Scientist: The target is a DUF4911 domain-containing protein from Desulfuromonadales, possibly just one domain of it.

Target sequence: MLEKLYFIVSRKDIGYMRFILESYDGLLFMRTIDAAKGLIEVGFHPSRRQDALALLQSLTVEVGLEPADPPADLAEL

Starting nanobody: QVQLQESGGGLVQPGGSLRLSCAASGSISDFLFMGWYRQAPGKQREQVATIDIDGNTAYADSVKGRFTISRDNAKNTVYLQMNSLKPEDTAVYYCNAAALGTGRGGGGSWGQGTQVTVSS

Predicted structure:
């Protein structure tokens, strides 16, 4: 069961984010929720939380991730 | 629903210190990722410092060695200790957080922030 966090990122960095996260073989799972707004969902297993958060923290510095709320109808996603 | 409120800003001379507080209306124990951000007039908001649930921190290069982020889960508060302040640190400072699930944190909405002005 994945834990999920939501961020705003610049649209131009979405592709870079996906490329980087795919390099970490199953550590983080990214979905673009709203490409125009730059809203992304990032999922990880609870057992990998420490490593996942470390990578996200590094990316926050690199690409300026800003915490965001999930969409209003998140429970249906 | 937990709300976040920034305080502690003010006017200080270069070289001075301030301590900002980000007080939550409820528990921050589920906040996996909290941070301080700042926005100067005419500029984009930038990340200043972050702290995760395990206490690991990261800082923008412009503030490393001068600013320290910390969290106190018992008081539901995150702090930013700002030392050796420079005119370039003048901005409105905001806190924000990433928490699990809908309605658990103050993410997505930016409050009014707290003004920090460094001027002689």
């Amino acid at each position: 069961m994945l834990e999920k966090l939501y961020f705003i990122v610049s649209r131009k960095d979405i592709g870079y984010m996906r490329f980087i996260l795919e390099s970490y073989d199953g550590l983080l799972f990214m979905r673009t929720i709203d490409a125009a707004k730059g809203l992304i969902e990032v999922g990880f297993h609870p057992s990998r939380r420490q490593d996942a958060l470390a990578l996200l923290q590094s990316l926050t510095v690199e690409v300026g991730l800003e915490p965001a709320d999930p969409p209003a109808d998140l429970a249906e996603l | 629903q937990v709300q976040l409120q920034e305080s502690g800003g003010g006017l200080v001379q270069p070289g001075g210190s301030l301590r900002l507080s980000c007080a939550a209306s409820g528990s921050i124990s589920d906040f996996l990722f909290m941070g301080w951000y700042r926005q100067a007039p005419g500029k984009q908001r930038e990340q200043v410092a972050t702290i995760d649930i395990d206490g690991n921190t990261a800082y923008a290069d412009s503030v490393k060695g001068r600013f320290t982020i910390s969290r106190d889960n018992a008081k539901n508060t995150v702090y930013l200790q700002m030392n050796s302040l420079k005119p370039e640190d003048t901005a409105v400072y905001y806190c924000n957080a990433a928490a699990l699930g809908t309605g658990r944190g103050g993410g997505g909405s930016w409050g009014q922030g707290t003004q920090v002005t460094v001027s002689s």

Where does the nanobody sit?

Colleague: On a patch formed by the target's first strand, the helix carrying L53, Q57 and T60, and the loop with E66 and P67. Numbering runs sequentially along each chain. Every structure and binding outcome here is computed, not measured.

Scientist: The starting design is the current lead. Is F33S, in the binder's CDR1, a gain, a loss or no change?

Colleague: A large predicted loss. The binder's F33 lies against target F7, Q57 and T60, and with serine no reliable complex emerges. A small polar group probably cannot replace the ring's nonpolar surface.

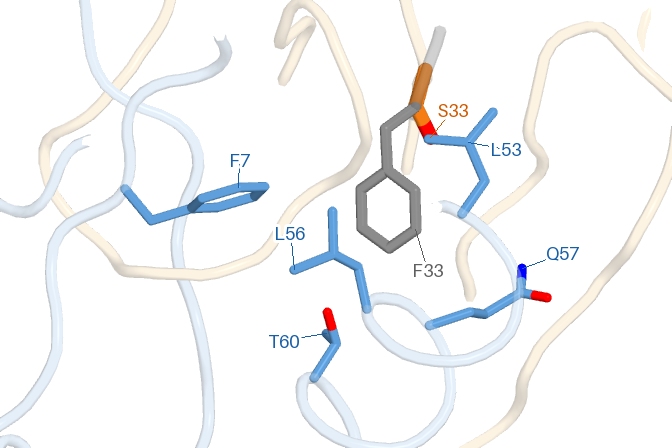
F33S overlaid on the earlier pose near target F7, Q57 and T60, with the old side chain gray, the new one orange and target residues blue. The close-ups each come from a single predicted structure, whose polar contacts are dashed; the text counts only contacts that most of the models share.

Scientist: How does a design with F33A, I51Y and N56D compare with the current lead?

Colleague: It is predicted to bind far more weakly, with no dependable pose. In CDR2, I51 only grazes target Q57, while N56 makes a backbone hydrogen bond to it. Losing the F33 ring again could be enough, but the changes are not separated.

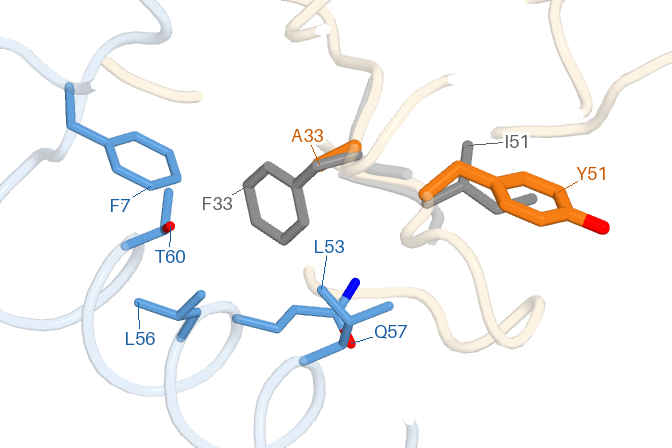
F33A and I51Y overlaid on the earlier pose, near target F7, L53 and Q57.

Scientist: Would binding be better or worse after G108F, in CDR3?

Colleague: Much worse, the prediction says. The glycine's backbone hydrogen-bonds to that of target P67, and with phenylalanine the binder finds no convincing placement. A rigid ring may not fit so near this loop.

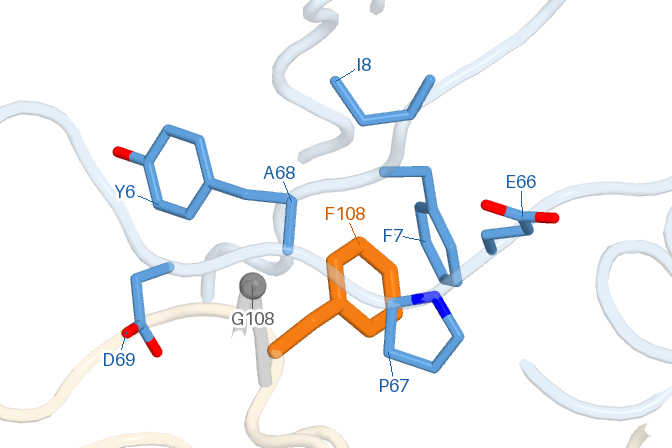
G108F overlaid on the earlier pose, near target E66, P67 and A68.

Scientist: Would T102L, also in CDR3, compromise the hold?

Colleague: Unlikely; the predicted hold stays about the same. Threonine brushes target P70 and leucine brushes D69, so the added hydrophobic surface finds little to cover.

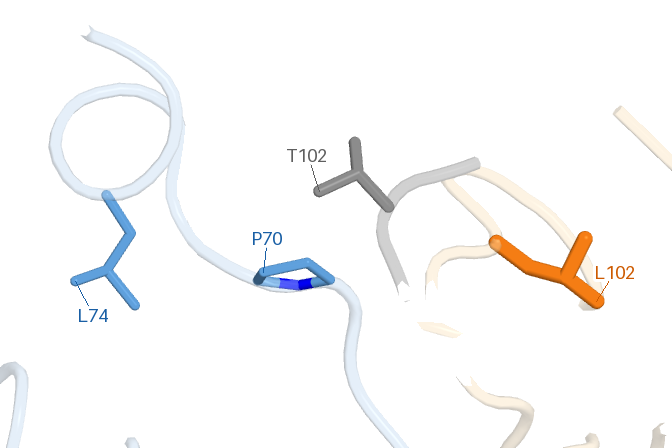
T102L, with target P70 and L74.

Scientist: And T102H: gain, loss or no change?

Colleague: Essentially no predicted change. Histidine makes no lasting contact, while binder F33 shifts from target T60 toward L53. The current lead keeps its threonine.

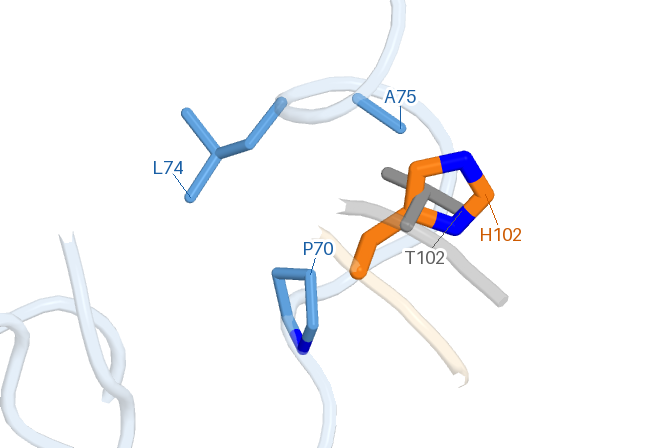
T102H, with target P70, L74 and A75.

Scientist: Describe the design combining F33V, N96D and T102S.

Colleague: Its predicted binding is far weaker, and its pose is uncertain. Valine shrinks the side chain at 33, aspartate puts a charge where CDR3's N96 meets target P67, and serine replaces a threonine that hardly reaches P70. The first two are likelier causes, though neither is isolated here.

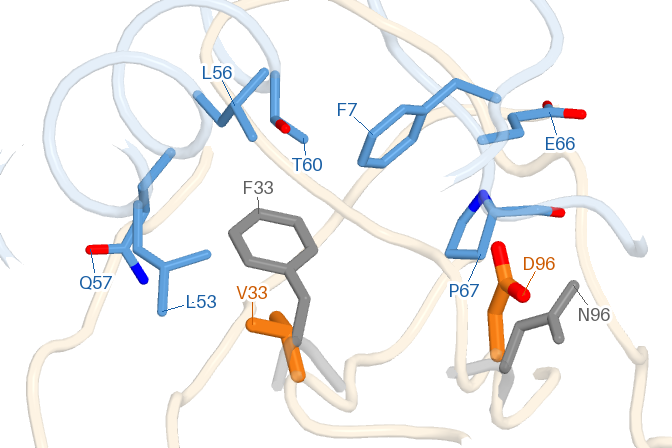
F33V and N96D overlaid on the earlier pose, near target F7, Q57 and P67.

Scientist: Better or worse after D54Y, in CDR2?

Colleague: Better, as modelled, and it becomes the current lead. Aspartate scarcely reaches target Q50, whereas tyrosine rests against R49, Q50 and L53. Its ring probably gains by covering the leucine and the nonpolar stems of those polar side chains.

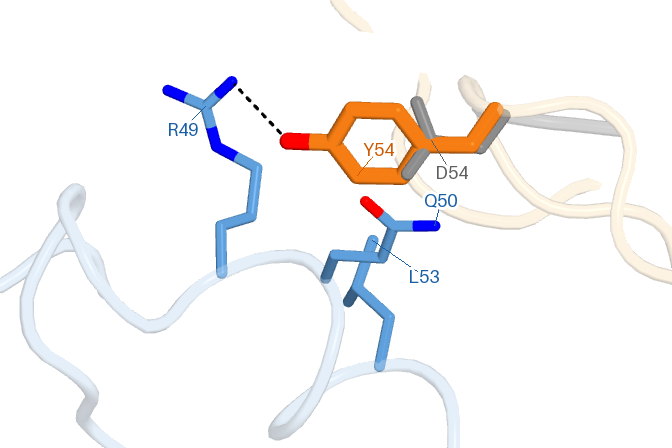
D54Y, with target R49, Q50 and L53.

Scientist: Would A58D, A98L and L100A together compromise the hold?

Colleague: Yes, severely, in the prediction; no trustworthy pose remains. A58 in CDR2 sits against target Q57, while in CDR3, A98 meets L5, F7 and P67, and L100 meets E3. Added charge, crowding or lost packing could each contribute.

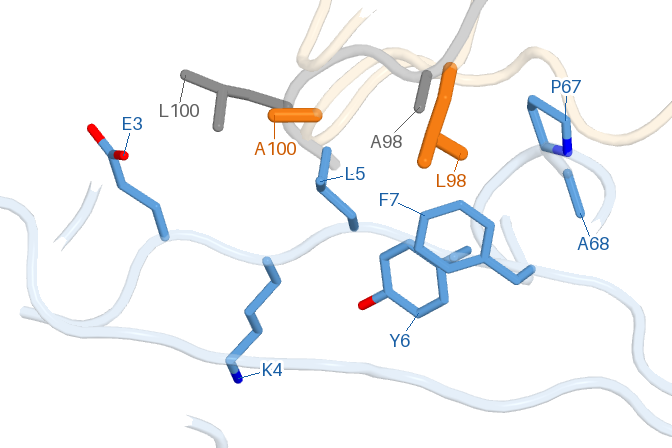
A98L and L100A overlaid on the earlier pose, near target E3, L5, F7 and P67.

Scientist: A98F alone, then: gain or loss?

Colleague: A predicted loss. Phenylalanine keeps alanine's contacts with target L5, F7 and P67 and adds Y6, while binder W110 reaches P67. The extra contacts do not explain the decline. A large, wholly nonpolar ring may sit poorly beside the strand's backbone.

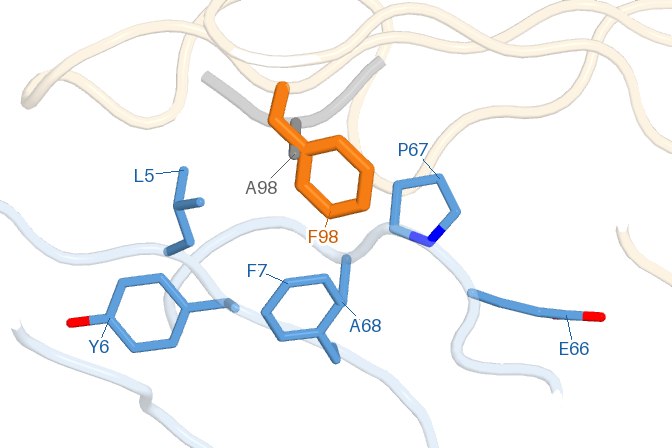
A98F, with target L5, Y6, F7 and P67.

Scientist: How does G108D compare with the current lead?

Colleague: It is expected to bind far more weakly. The backbone bond to target P67 disappears, and in a different pose the aspartate merely skims Q50. Repulsion from the target loop's acidic E66 and D69 is a plausible cause.

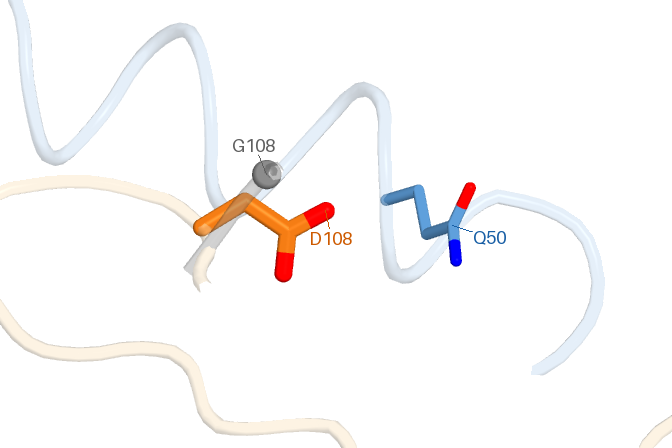
G108D near target Q50, with the old binder overlaid on the new pose.

Scientist: Better or worse with L32F, in CDR1, plus A58V and G108Q?

Colleague: Worse, by the prediction. Phenylalanine keeps leucine's contacts with target L5 and L53 but loses F44. Valine adds V61 to Q57, and glutamine trades the P67 bond for packing along that loop and a backbone bond to D69. Binder A98 leaves L5 and P67 as L100 moves onto L5 and F44, but no single change can be blamed.

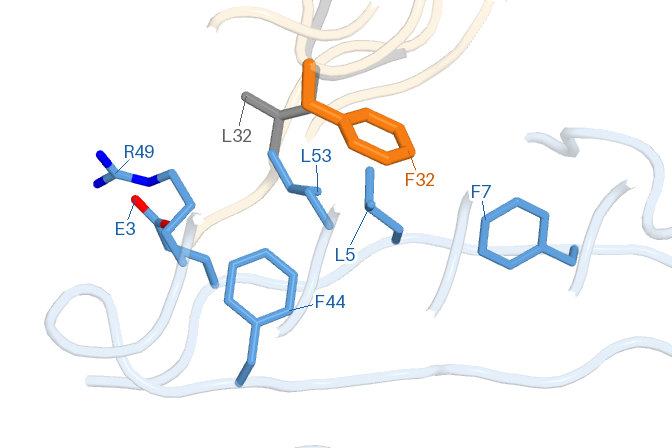
L32F, with target L5, F44 and L53.

Scientist: Would N96D by itself compromise the hold?

Colleague: Yes, the predicted hold drops sharply, leaving no credible pose. Asparagine rests on target P67. Aspartate is nearly the same shape, so the likely problem is negative charge against a nonpolar proline, next to acidic E66.

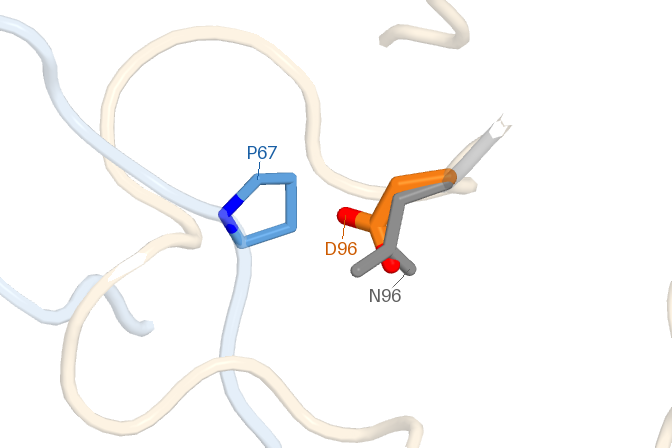
N96D overlaid on the earlier pose, beside target P67.

Scientist: Gain, loss or no change from L100D, T102R and G108A?

Colleague: A large predicted gain, and all three enter the current lead. Like the leucine, D100 touches target E3, now with an unfavorable like charge, but it adds a hydrogen bond to K4's backbone. R102 leaves P70 to lie along L2, E3 and K4, bonding to L2's backbone. A108 exchanges glycine's P67 bond for packing against P67 and A68 and a backbone bond to D69, while binder W110 bonds to P67's backbone. CDR3 seems better secured on both sides, though the credit cannot be divided.

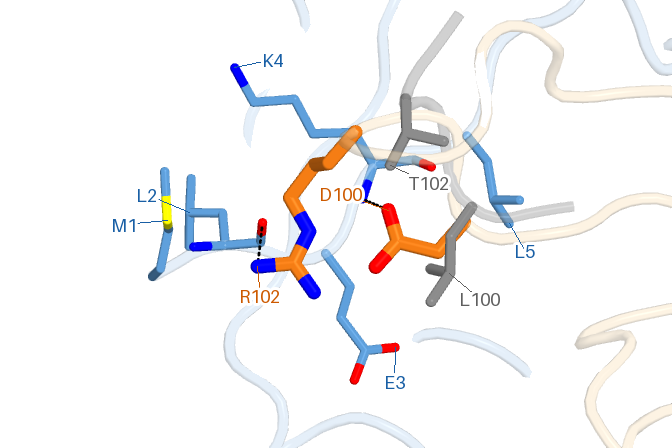
T102R and L100D, with target L2, E3 and K4.

Scientist: How does the A108P design bind?

Colleague: More weakly than the current lead, in the model. Alanine's packing and D69 bond give way to faint contact with target A68 and D69. Binder F33 also slips off L53 and L56, and Y37 loses a bond to L65's backbone. Proline's constrained backbone, which has no amide hydrogen, probably suits this spot poorly.

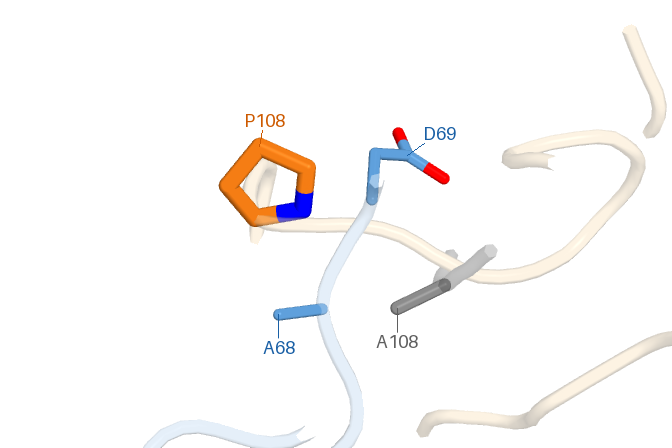
A108P near target A68 and D69, with the old binder overlaid on the new pose.

Scientist: Better or worse after Y54L, N56L and A108L?

Colleague: Far worse, as predicted. Leucine at 54 keeps only target Q50, giving up L53 and the tyrosine's packing and hydrogen bond with R49. The leucines at 56 and 108 keep their backbone bonds and add packing, but binder N96 and A98 come off P67. Losing the tyrosine plausibly matters, though it is not isolated.

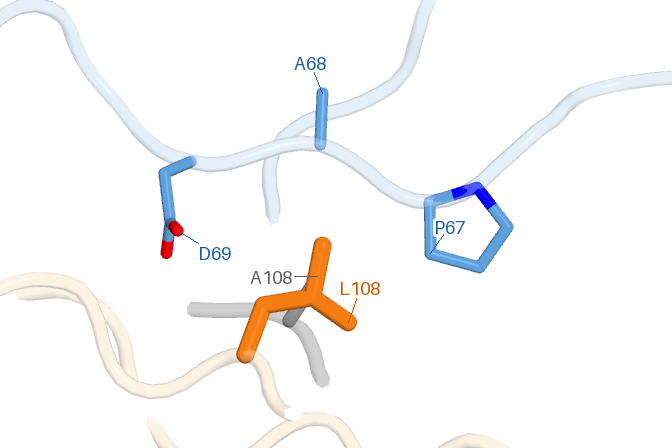
A108L, with target P67, A68 and D69.

Scientist: Would A98H compromise the hold?

Colleague: Unlikely; it is predicted to tighten, and this becomes the current lead. Alanine by now touches only target P67. Histidine also reaches L5 and F7 and hydrogen-bonds to Y6's backbone, although binder Y37 and W110 lose their bonds to the target loop. Phenylalanine reached the same residues in an earlier lead and did worse, so histidine's smaller ring and polar nitrogen may be what count.

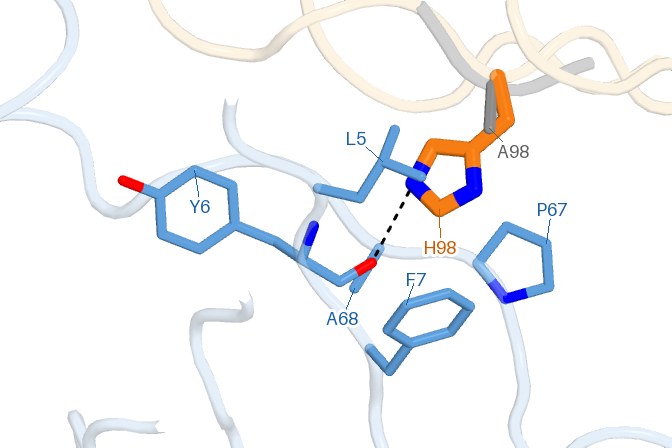
A98H, with target L5, Y6, F7 and P67.

Scientist: Gain, loss or no change from A108V?

Colleague: No real change is predicted. Valine reproduces alanine's packing on target P67 and A68 and its backbone bond to D69. The slightly larger group seems to fit without adding anything, so alanine stays.

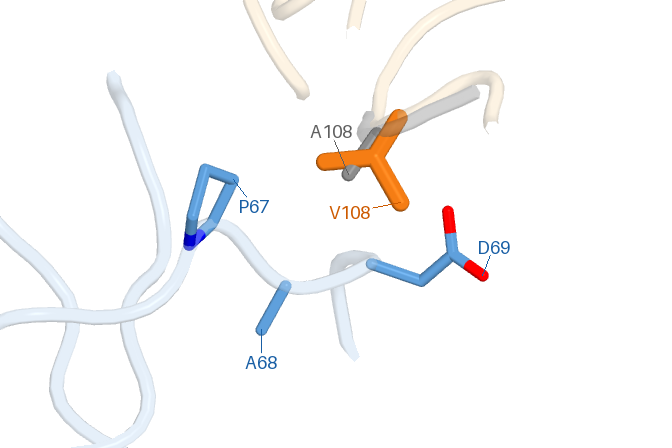
A108V, with target P67, A68 and D69.

Scientist: Describe how D100G compares.

Colleague: It is predicted to bind about as well, and the current lead stands. Glycine only brushes target K4 and L5, the K4 backbone bond goes, and binder R102 lets go of L2 and K4. Relief of the repulsion with E3 may offset those losses, or those contacts may contribute little.

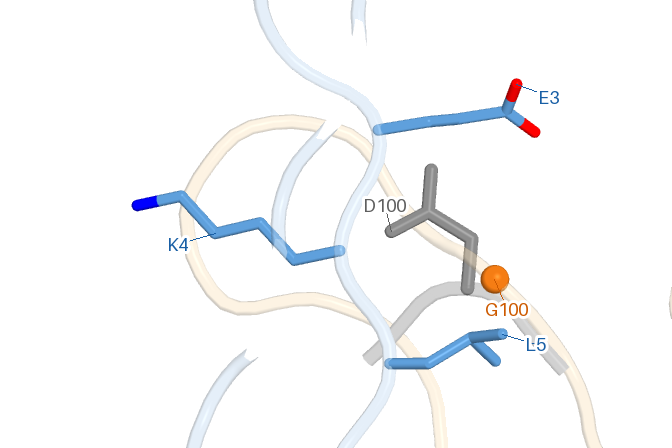
D100G, with target E3, K4 and L5.

Scientist: Better or worse after Y59L, in CDR2?

Colleague: Neither; predicted binding is similar. Both side chains hardly reach target V61, so the position appears peripheral, and tyrosine stays.

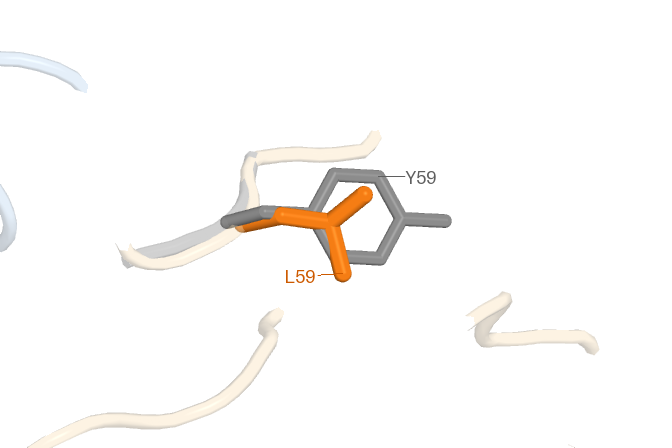
Y59L, with no target residue close enough to be drawn.

Scientist: Which design is best overall?

Colleague: The one carrying D54Y, A98H, L100D, T102R and G108A. It has a confidently modelled interface and is predicted to bind far better than the start.

Final sequence: QVQLQESGGGLVQPGGSLRLSCAASGSISDFLFMGWYRQAPGKQREQVATIDIYGNTAYADSVKGRFTISRDNAKNTVYLQMNSLKPEDTAVYYCNAHADGRGRGGGASWGQGTQVTVSS

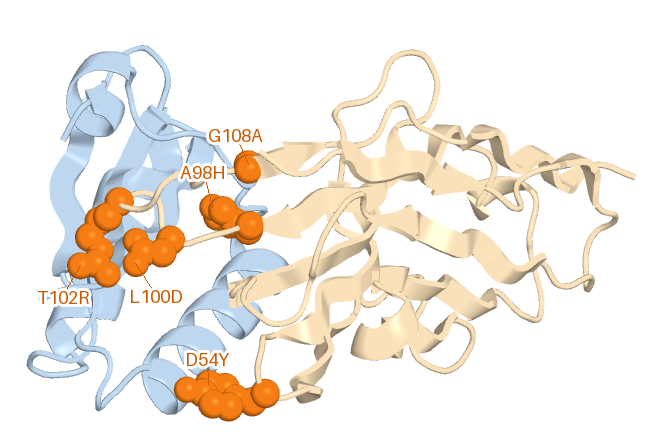
The final complex, with the target pale blue, the binder pale orange and the changed side chains as orange spheres.

Scientist: So what does this target want from a binder?

Colleague: The predictions favor aromatic cover for its helix, with the binder's F33 against L53, L56 and Q57, and Y54 across R49, Q50 and L53. Throughout the improvements, binder L32 stays on L5 and L53, T50 and N56 hydrogen-bond to Q57, and R45 forms a salt bridge with E66.

In CDR3, they favor neutral asparagine at 96 against target P67, histidine at 98 to combine packing with a bond to the strand's backbone, and alanine or valine at 108. D100 and R102 arrive in the large gain, but glycine serves equally well at 100, and arginine's own contribution is unresolved.

They disfavor small replacements for F33, aspartate at 96 or 108 near the acidic loop, phenylalanine at 98 or 108, and proline at 108. Extra contacts alone are not enough: side chains fare best in these predictions when their size and polarity match the surface they meet.